Reading a minibinder interface on a ChrR-like cupin domain

The target is a ChrR-like cupin domain-containing protein from unclassified Candidatus Rokubacteria, possibly just one domain of it: MTDTPPSLFVDVAGRPWQERRPGIHWKVLWEEGDRRAVLMRYAPGAAIPRHRHLGDEQIFVLEGSVTDDTGTCTRGNYARRPPGCVHAVVSPGGALVLAIMTGGTEPVETVARDARHR

The starting design is a 73-residue minibinder: MTEKEKLFKEYEKILEDIGMSVAYVYDNLLEKFKDDPEEFEFFKEVMEIFSKMLEFYNKKREKVKKEIEEEKQ

The two are predicted to dock like this:
């Protein structure tokens, strides 16, 4: 018996889609503590409002694109959200994205600032 | 940028704006009124209207996308 953990192989087609919010579904590929890998699917127009990442998130876009206020990540490209990153994300045409993340996110409170500065 | 590429970008912007409105209603208004059945139902109906708008504009976006791709072949 070896002390090394084996490789994990995942039958992605056999995993169920789970709705996380309107137009956004994911499949959990693996999860250990606060770390996980998920396959995310954005329907056209699906969006996540401003939020702060508490840990690291790495994404690779398999289909379509995802956009935030600083740029767009398209098919075959990679983006990283380091701890503390604040953004809103939208996928105008929809997307399929592999995401590897640690920790979670929290919404960014904007109500008081918007009211005073508009 | 061609005129069709400009139009494609405009449809994507419209989809972005509608999508952000959906997210706002879901996170703020449905949650705020989750225990008020009349208000909750109103905002659920708003979400359905937005969903139909997203469907319509995505059809336009896809049509223009196919035209652009055909011109590149």
């Amino acid at each position: 018996m070896t002390d090394t953990p084996p490789s994990l192989f995942v039958d992605v087609a056999g995993r169920p889609w789970q709705e996380r919010r309107p137009g956004i579904h994911w499949k959990v590929l693996w999860e250990e503590g606060d770390r996980r890998a998920v396959l995310m699917r954005y329907a056209p127009g699906a969006a996540i409002p401003r939020h702060r990442h508490l840990g690291d998130e790495q994404i690779f876009v398999l289909e379509g694109s995802v956009t935030d206020d600083t740029g767009t990540c398209t098919r075959g490209n990679y983006a990283r959200r380091p701890p503390g990153c604040v953004h809103a994300v939208v996928s105008p045409g929809g997307a399929l994205v592999l995401a590897i993340m640690t920790g979670g996110t929290e919404p960014v409170e904007t109500v008081a600032r918007d009211a005073r500065h508009r | 940028m061609t005129e069709k590429e400009k139009l494609f970008k405009e449809y994507e912007k419209i989809l972005e704006d509608i999508g952000m409105s959906v997210a706002y209603v879901y996170d703020n208004l449905l949650e705020k009124f989750k225990d008020d059945p009349e208000e909750f139902e109103f905002f659920k109906e708003v979400m359905e209207i937005f969903s139909k708008m997203l469907e319509f504009y995505n059809k336009k976006r896809e049509k223009v996308k196919k035209e652009i791709e055909e011109e590149k072949q």

The site on the target combines strand residues (Arg20, Arg21, Gly45 to Ile48, Val89, Val90) with loop residues (Pro22, Gly23, Pro44, Pro49, Ala88, Pro92, Gly93). It is rich in proline, glycine and alanine, so much of it offers a binder small nonpolar groups and backbone. Nothing here is measured in the lab; all structures and binding effects are computational predictions.

Along the binder's first helix, Glu12, Leu15 and Glu16 meet target Pro92, with Glu16 also reaching target Val90. Binder Met20 and Ala23 rest against target Ala47, and Ala23 also touches target Pro49. Binder Val22 lies on target Pro22, Tyr26 lies across target Arg21 and Pro22, and Asp27 forms a salt bridge with that arginine while touching target Pro49. From the second helix, binder Met47, Asn58 and Arg61 contact target Pro22, Pro44 and Gly93, respectively. Every swap below is in the binder, and each variant is compared with the parent, meaning the best design up to that point.

Where Met20Ile, Asp27Glu, Lys32Tyr and Lys65Leu are made together, predicted affinity falls sharply. The variant has no dependable placement on the target, so there are no new contacts to read. Isoleucine puts a branched side chain where flexible methionine meets target Ala47, and glutamate lengthens the acid that pairs with target Arg21. The two lysines have no regular target contact. Either interface swap could disturb the fit, but this combination cannot tell us which swap matters.

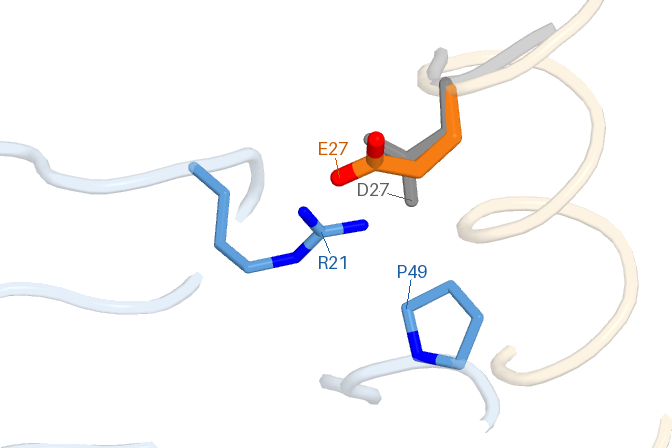
Asp27Glu overlaid on the parent's pose near target Arg21 and Pro49, with the old side chain gray, the new one orange and target residues blue. Each close-up shows one of several predicted models, with close polar atoms joined by dashes; the discussion ignores those that don't recur across predictions.

For Ser21Ala, predicted binding is lower, and the binder's position becomes uncertain. Binder Ser21 has no lasting contact with the target, and alanine normally suits a helix, so the contacts don't explain this result.

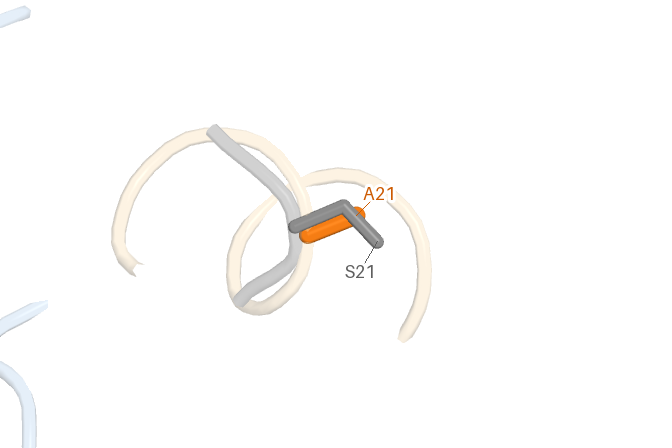
Ser21Ala, with no target residue near enough to draw.

The variant with Glu12Asp, Glu16Val, Ala23Met and Arg61Gly, modelled with the target, is seemingly a much weaker binder. It finds no reliable pose. Aspartate and valine shorten the side chains beside target Pro92, glycine removes the one reaching target Gly93, and methionine adds bulk against target Ala47 and Pro49. Lost reach and crowding are both plausible, and they can't be separated here.

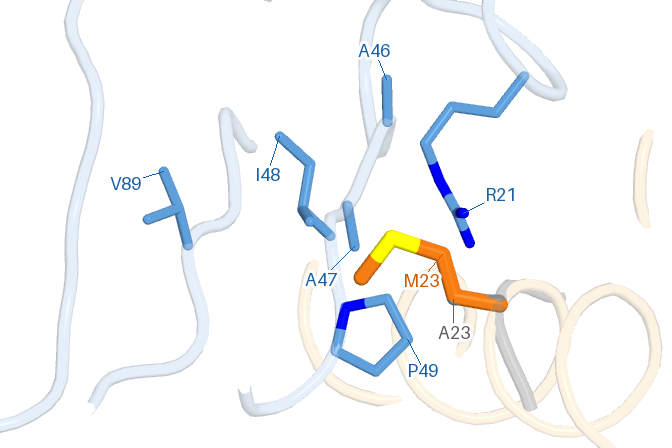
Ala23Met overlaid on the parent's pose, with target Arg21, Ala47, Pro49 and their neighbors.

Under Gly19Thr, Ala23Leu, Asn58Gln and Arg61Glu, the interaction is predicted to be strongly disfavored. No clear docking emerges. Binder Gly19 only grazes target Gly45 and Ala47, and both it and Ala23 are small residues facing the target, so enlarging them may hold the helix away. The same variant also lengthens the amide at target Pro44 and reverses the charge beside target Gly93, which leaves the cause open.

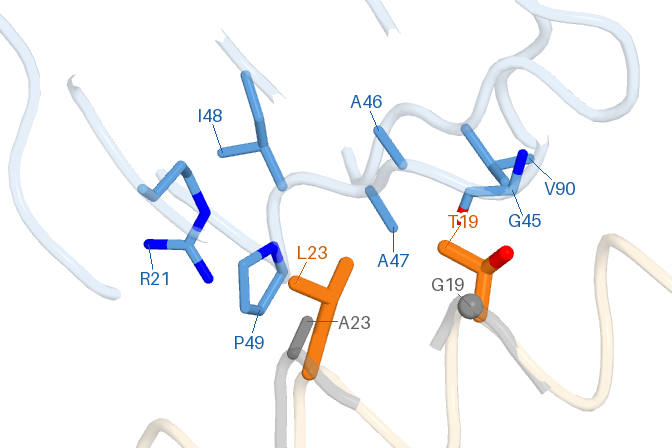
Ala23Leu and Gly19Thr overlaid on the parent's pose, with target residues including Gly45, Ala47 and Pro49.

If you make Leu54Ile, predicted binding goes down a long way, and the complex is no longer well defined. Binder Leu54 just brushes target Pro44 and Gly45. Isoleucine is the same size but branches right next to the backbone, which might upset the helix or its packing. So light a contact doesn't by itself explain so large a drop.

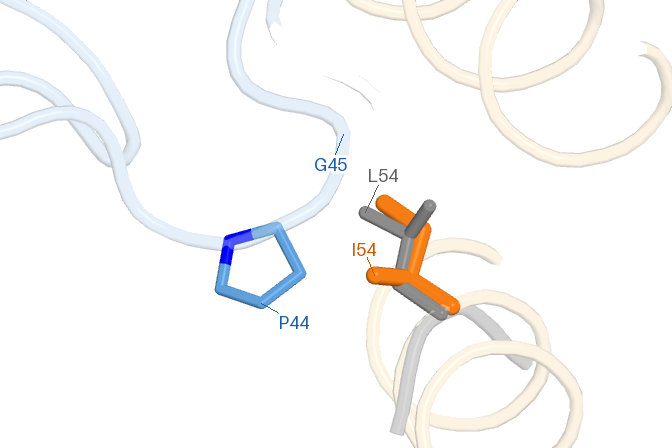
Leu54Ile overlaid on the parent's pose, beside target Pro44 and Gly45.

Following Glu16Phe, computed affinity decreases steeply relative to the parent. The binder has no settled position. Binder Glu16 lies against target Val90 and Pro92, which might seem a natural home for a ring. One reading is that this spot suits a flexible chain that can lay its carbons on the surface while keeping a charged tip in water.

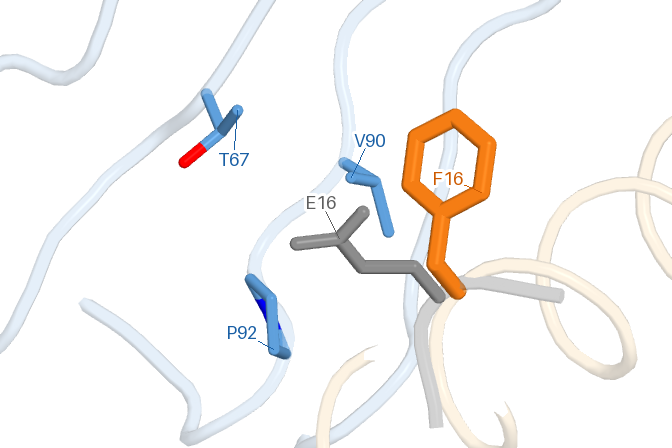
Glu16Phe, with target Thr67, Val90 and Pro92.

Where Glu12Ile, Gly19Pro, Met20Glu and Tyr26Gln are combined, predicted affinity plunges. The model cannot place this variant with any certainty. Proline tends to kink a helix, glutamate brings a charge to nonpolar target Ala47, glutamine removes the ring covering target Arg21 and Pro22, and isoleucine changes the shape offered to target Pro92. Any of these could contribute.

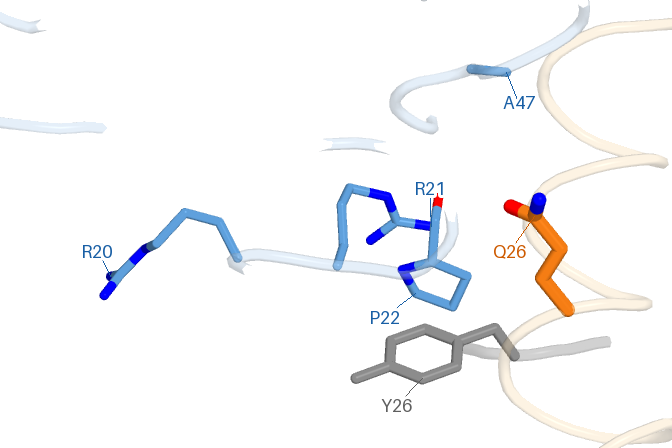
Tyr26Gln, with target Arg20, Arg21, Pro22 and Ala47.

For Leu15Met, Leu54Val, Asn58Ser and Arg61His, predicted binding is far lower, again without a trustworthy pose. Methionine reshapes the contact with target Pro92, while the other swaps shorten second-helix side chains facing target Pro44, Gly45 and Gly93. Valine branches near the backbone as isoleucine does, which fits the Leu54Ile result without proving a shared cause.

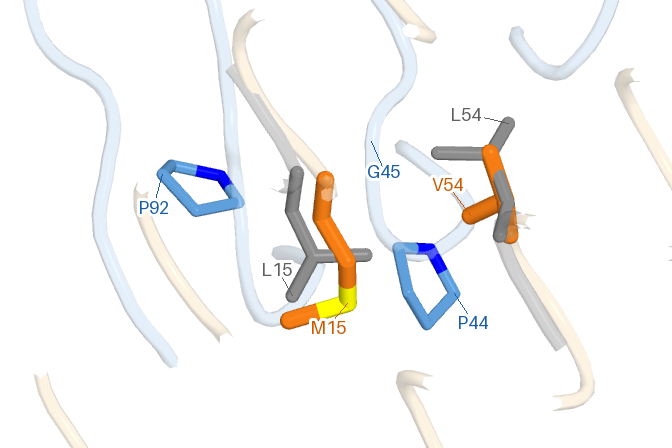
Leu15Met and Leu54Val, with target Pro44, Gly45 and Pro92.

The variant with Met20Leu, Ala23Arg, Tyr26Phe and Arg61Tyr is, as modelled, apparently a far weaker binder. Its placement is unresolved. Leucine at target Ala47 and phenylalanine at target Arg21 and Pro22 are fairly conservative, whereas tyrosine replaces a flexible cation at target Gly93. Arginine at binder position 23 adds both bulk and positive charge not far from target Arg21. That makes it a suspect, though it is never tested alone.

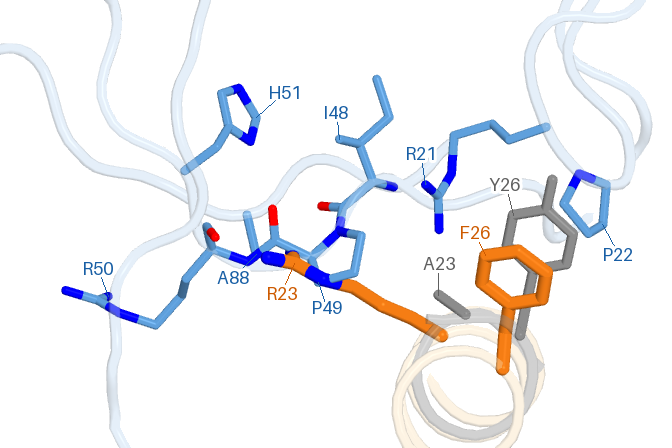
Ala23Arg and Tyr26Phe overlaid on the parent's pose, with target residues including Arg21, Pro22 and Pro49.

Under Val22Arg, the interaction is predicted to be strongly favored. Binder Val22 offers target Pro22 only a nonpolar contact. Arginine keeps that contact and adds a hydrogen bond to the proline's backbone, while binder Met20 now also reaches target Ala88. Proline has no backbone NH, but its carbonyl is an acceptor, so a long carbon stem ending in donors suits it well. That pairing probably helps seat the helix. This variant becomes the parent.

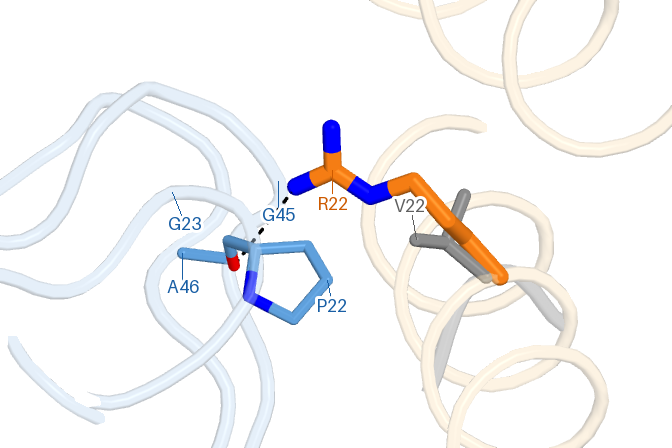
Val22Arg, with target Pro22, Gly23, Gly45 and Ala46.

If you make Leu15Phe in this parent, predicted binding goes down markedly. The ring keeps leucine's contact with target Pro92 and extends to target Pro44 and Gly45. However, binder Arg22 loses its hydrogen bond, Asn58 leaves target Pro44, and Arg61 leaves target Gly93. The larger side chain seems to act as a wedge, gaining surface locally while shifting both helices off their partners.

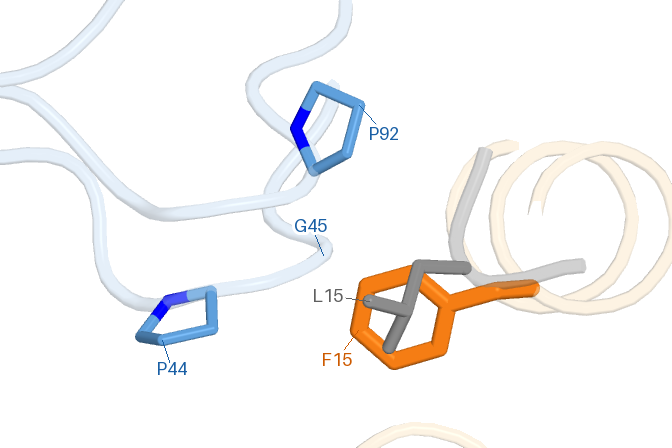
Leu15Phe, with target Pro44, Gly45 and Pro92.

Following Ile68Leu, computed affinity is roughly maintained. Neither residue makes a persistent target contact from this second-helix position, so little change is unsurprising. The parent keeps Ile68.

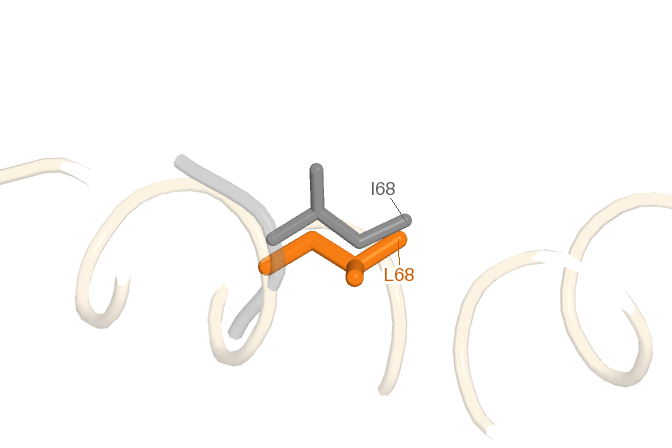
Ile68Leu, with no target residue close enough to show.

Where Ile14Ala, Met20Phe, Ser51Lys and Glu71Asp are made together, predicted affinity climbs. Binder Met20 touches target Ala47 and Ala88; phenylalanine keeps both and spreads onto target Val89 and Val90, although binder Ala23 loses contact with target Ala47. A broad ring suits this patch of small nonpolar side chains. The other swapped positions stay off the target before and after, so Phe20 is the likeliest contributor, but no variant isolates it. All four swaps join Arg22 in the new parent.

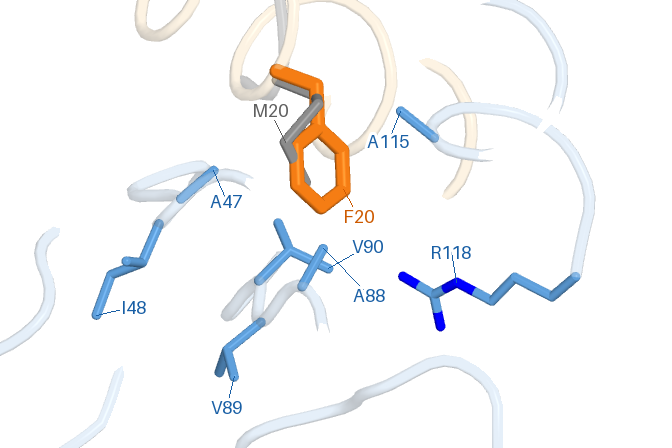
Met20Phe, with target residues including Ala47, Ala88, Val89 and Val90.

For Gly19Ser, predicted binding is much lower. Where glycine only skims target Gly45 and Ala47, serine makes a hydrogen bond to the backbone of target Gly45. Yet binder Phe20 loses target Val89, and Arg61 loses target Gly93. Even a small side chain here may push the helix out of its close fit, in line with the threonine and proline variants. A new hydrogen bond has to be weighed against what moves to accommodate it.

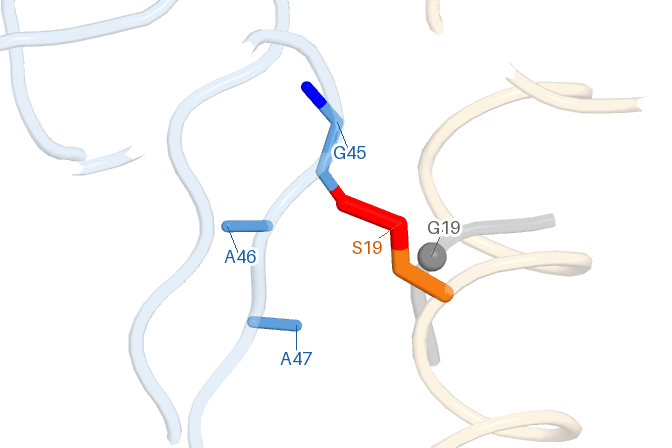
Gly19Ser, with target Gly45, Ala46 and Ala47.

The Phe43Tyr variant, modelled with the target, is seemingly no different as a binder. This second-helix position has no consistent target contact with or without the hydroxyl, and the swap is not kept.

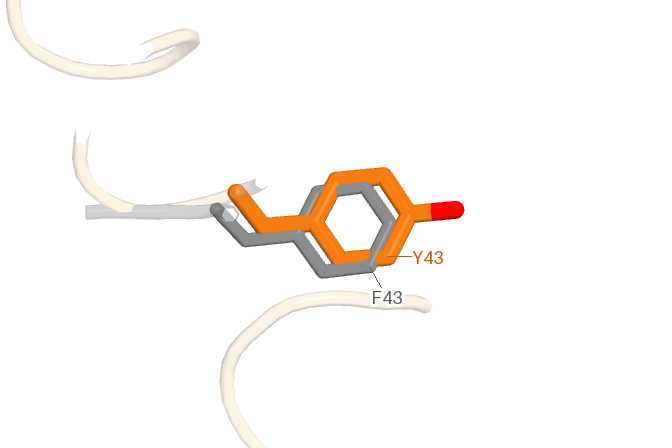
Phe43Tyr, with no target residue within drawing range.

Under Ser21Ala, now made in the parent carrying Arg22 and Phe20, the interaction is predicted to be essentially unaffected. Neither serine nor alanine engages the target, and Ser21 stays. The same swap lowers predicted binding in the starting design, so its effect seems to depend on the background. Perhaps a better anchored binder is less sensitive to small changes.

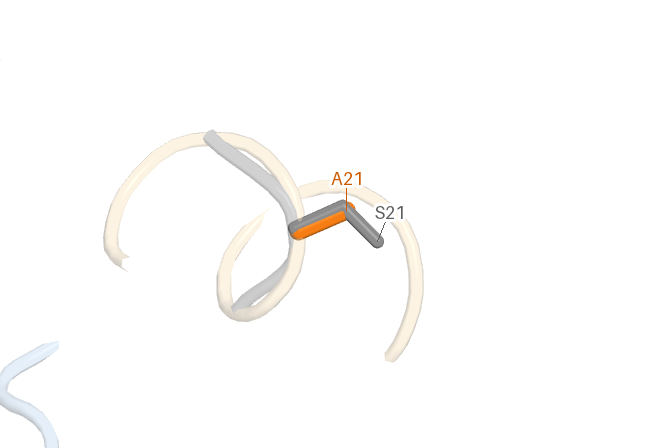
Ser21Ala in this parent, with no target residue nearby to draw.

If you make Glu16Tyr, Asp17Ser, Ala23Tyr and Arg61Glu, predicted binding goes down heavily, and no convincing complex forms. Rings replace the glutamate at target Val90 and the alanine at target Pro49, and the charge beside target Gly93 is reversed. Binder Asp17 has no regular target contact. The result echoes Glu16Phe and the other variants that enlarge Ala23, but cannot be pinned on one swap.

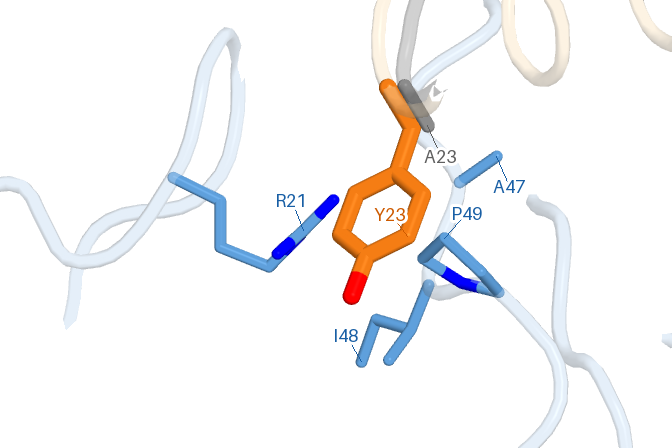
Ala23Tyr overlaid on the parent's pose, with target Arg21, Ala47, Ile48 and Pro49.

Following Glu12Ala, Phe20Leu, Arg22Leu and Asp27Ser, computed affinity decreases greatly, and the pose becomes unreliable. Alanine has less reach toward target Pro92, and leucine at binder position 20 offers less surface than the ring. Leucine's side chain at position 22 cannot hydrogen bond to target Pro22, and serine cannot form a salt bridge with target Arg21. With several anchors changed at once, their separate shares are unknown.

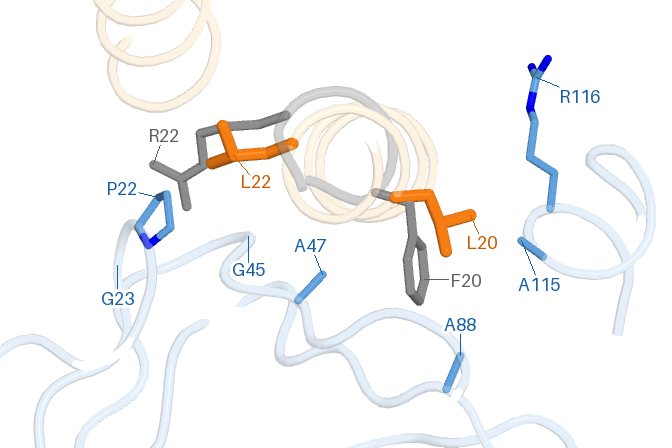
Phe20Leu and Arg22Leu, with target residues including Pro22, Gly23, Ala47 and Ala88.

The best design overall carries Ile14Ala, Met20Phe, Val22Arg, Ser51Lys and Glu71Asp. It is predicted to bind far better than the start, with a confidently modelled interface. Its sequence is: MTEKEKLFKEYEKALEDIGFSRAYVYDNLLEKFKDDPEEFEFFKEVMEIFKKMLEFYNKKREKVKKEIEEDKQ

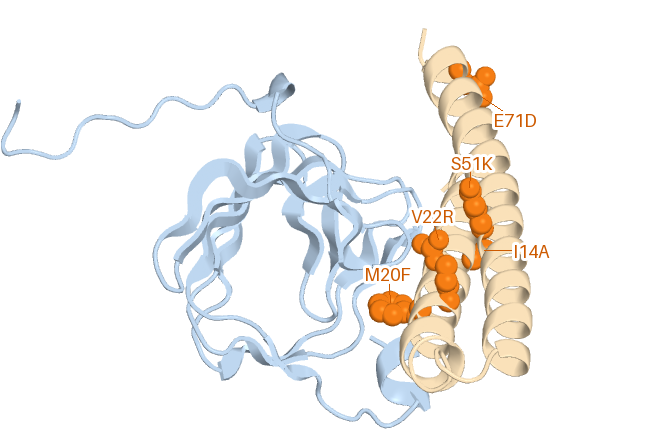
The whole final complex, with the target pale blue, the binder pale orange and side chains that differ from the start as orange spheres.

So what does this target want? The predictions favor a helix lying close to the surface, with a long hydrogen-bond donor at binder position 22. Arginine there both covers target Pro22 and bonds to its backbone, and is the best-supported gain. They also favor an aromatic ring at binder position 20 over target Ala47, Ala88, Val89 and Val90, though that evidence comes from a combined variant.

Around these, the favored design keeps binder Glu12 and Leu15 on target Pro92, Glu16 on target Val90, and small Ala23 on target Pro49. Binder Tyr26 and Met47 flank target Pro22, acidic Asp27 pairs with target Arg21, and Asn58 and Arg61 reach target Pro44 and Gly93. Most of these are changed only in combinations, and Met47 not at all, so their individual importance is uncertain.

The predictions argue against replacing binder Gly19, putting a ring at position 15 or 16, or using a beta-branched residue in place of Leu54, and more tentatively against enlarging Ala23. They favor added contacts that leave the hydrogen bond to target Pro22 and the second helix's contacts in place.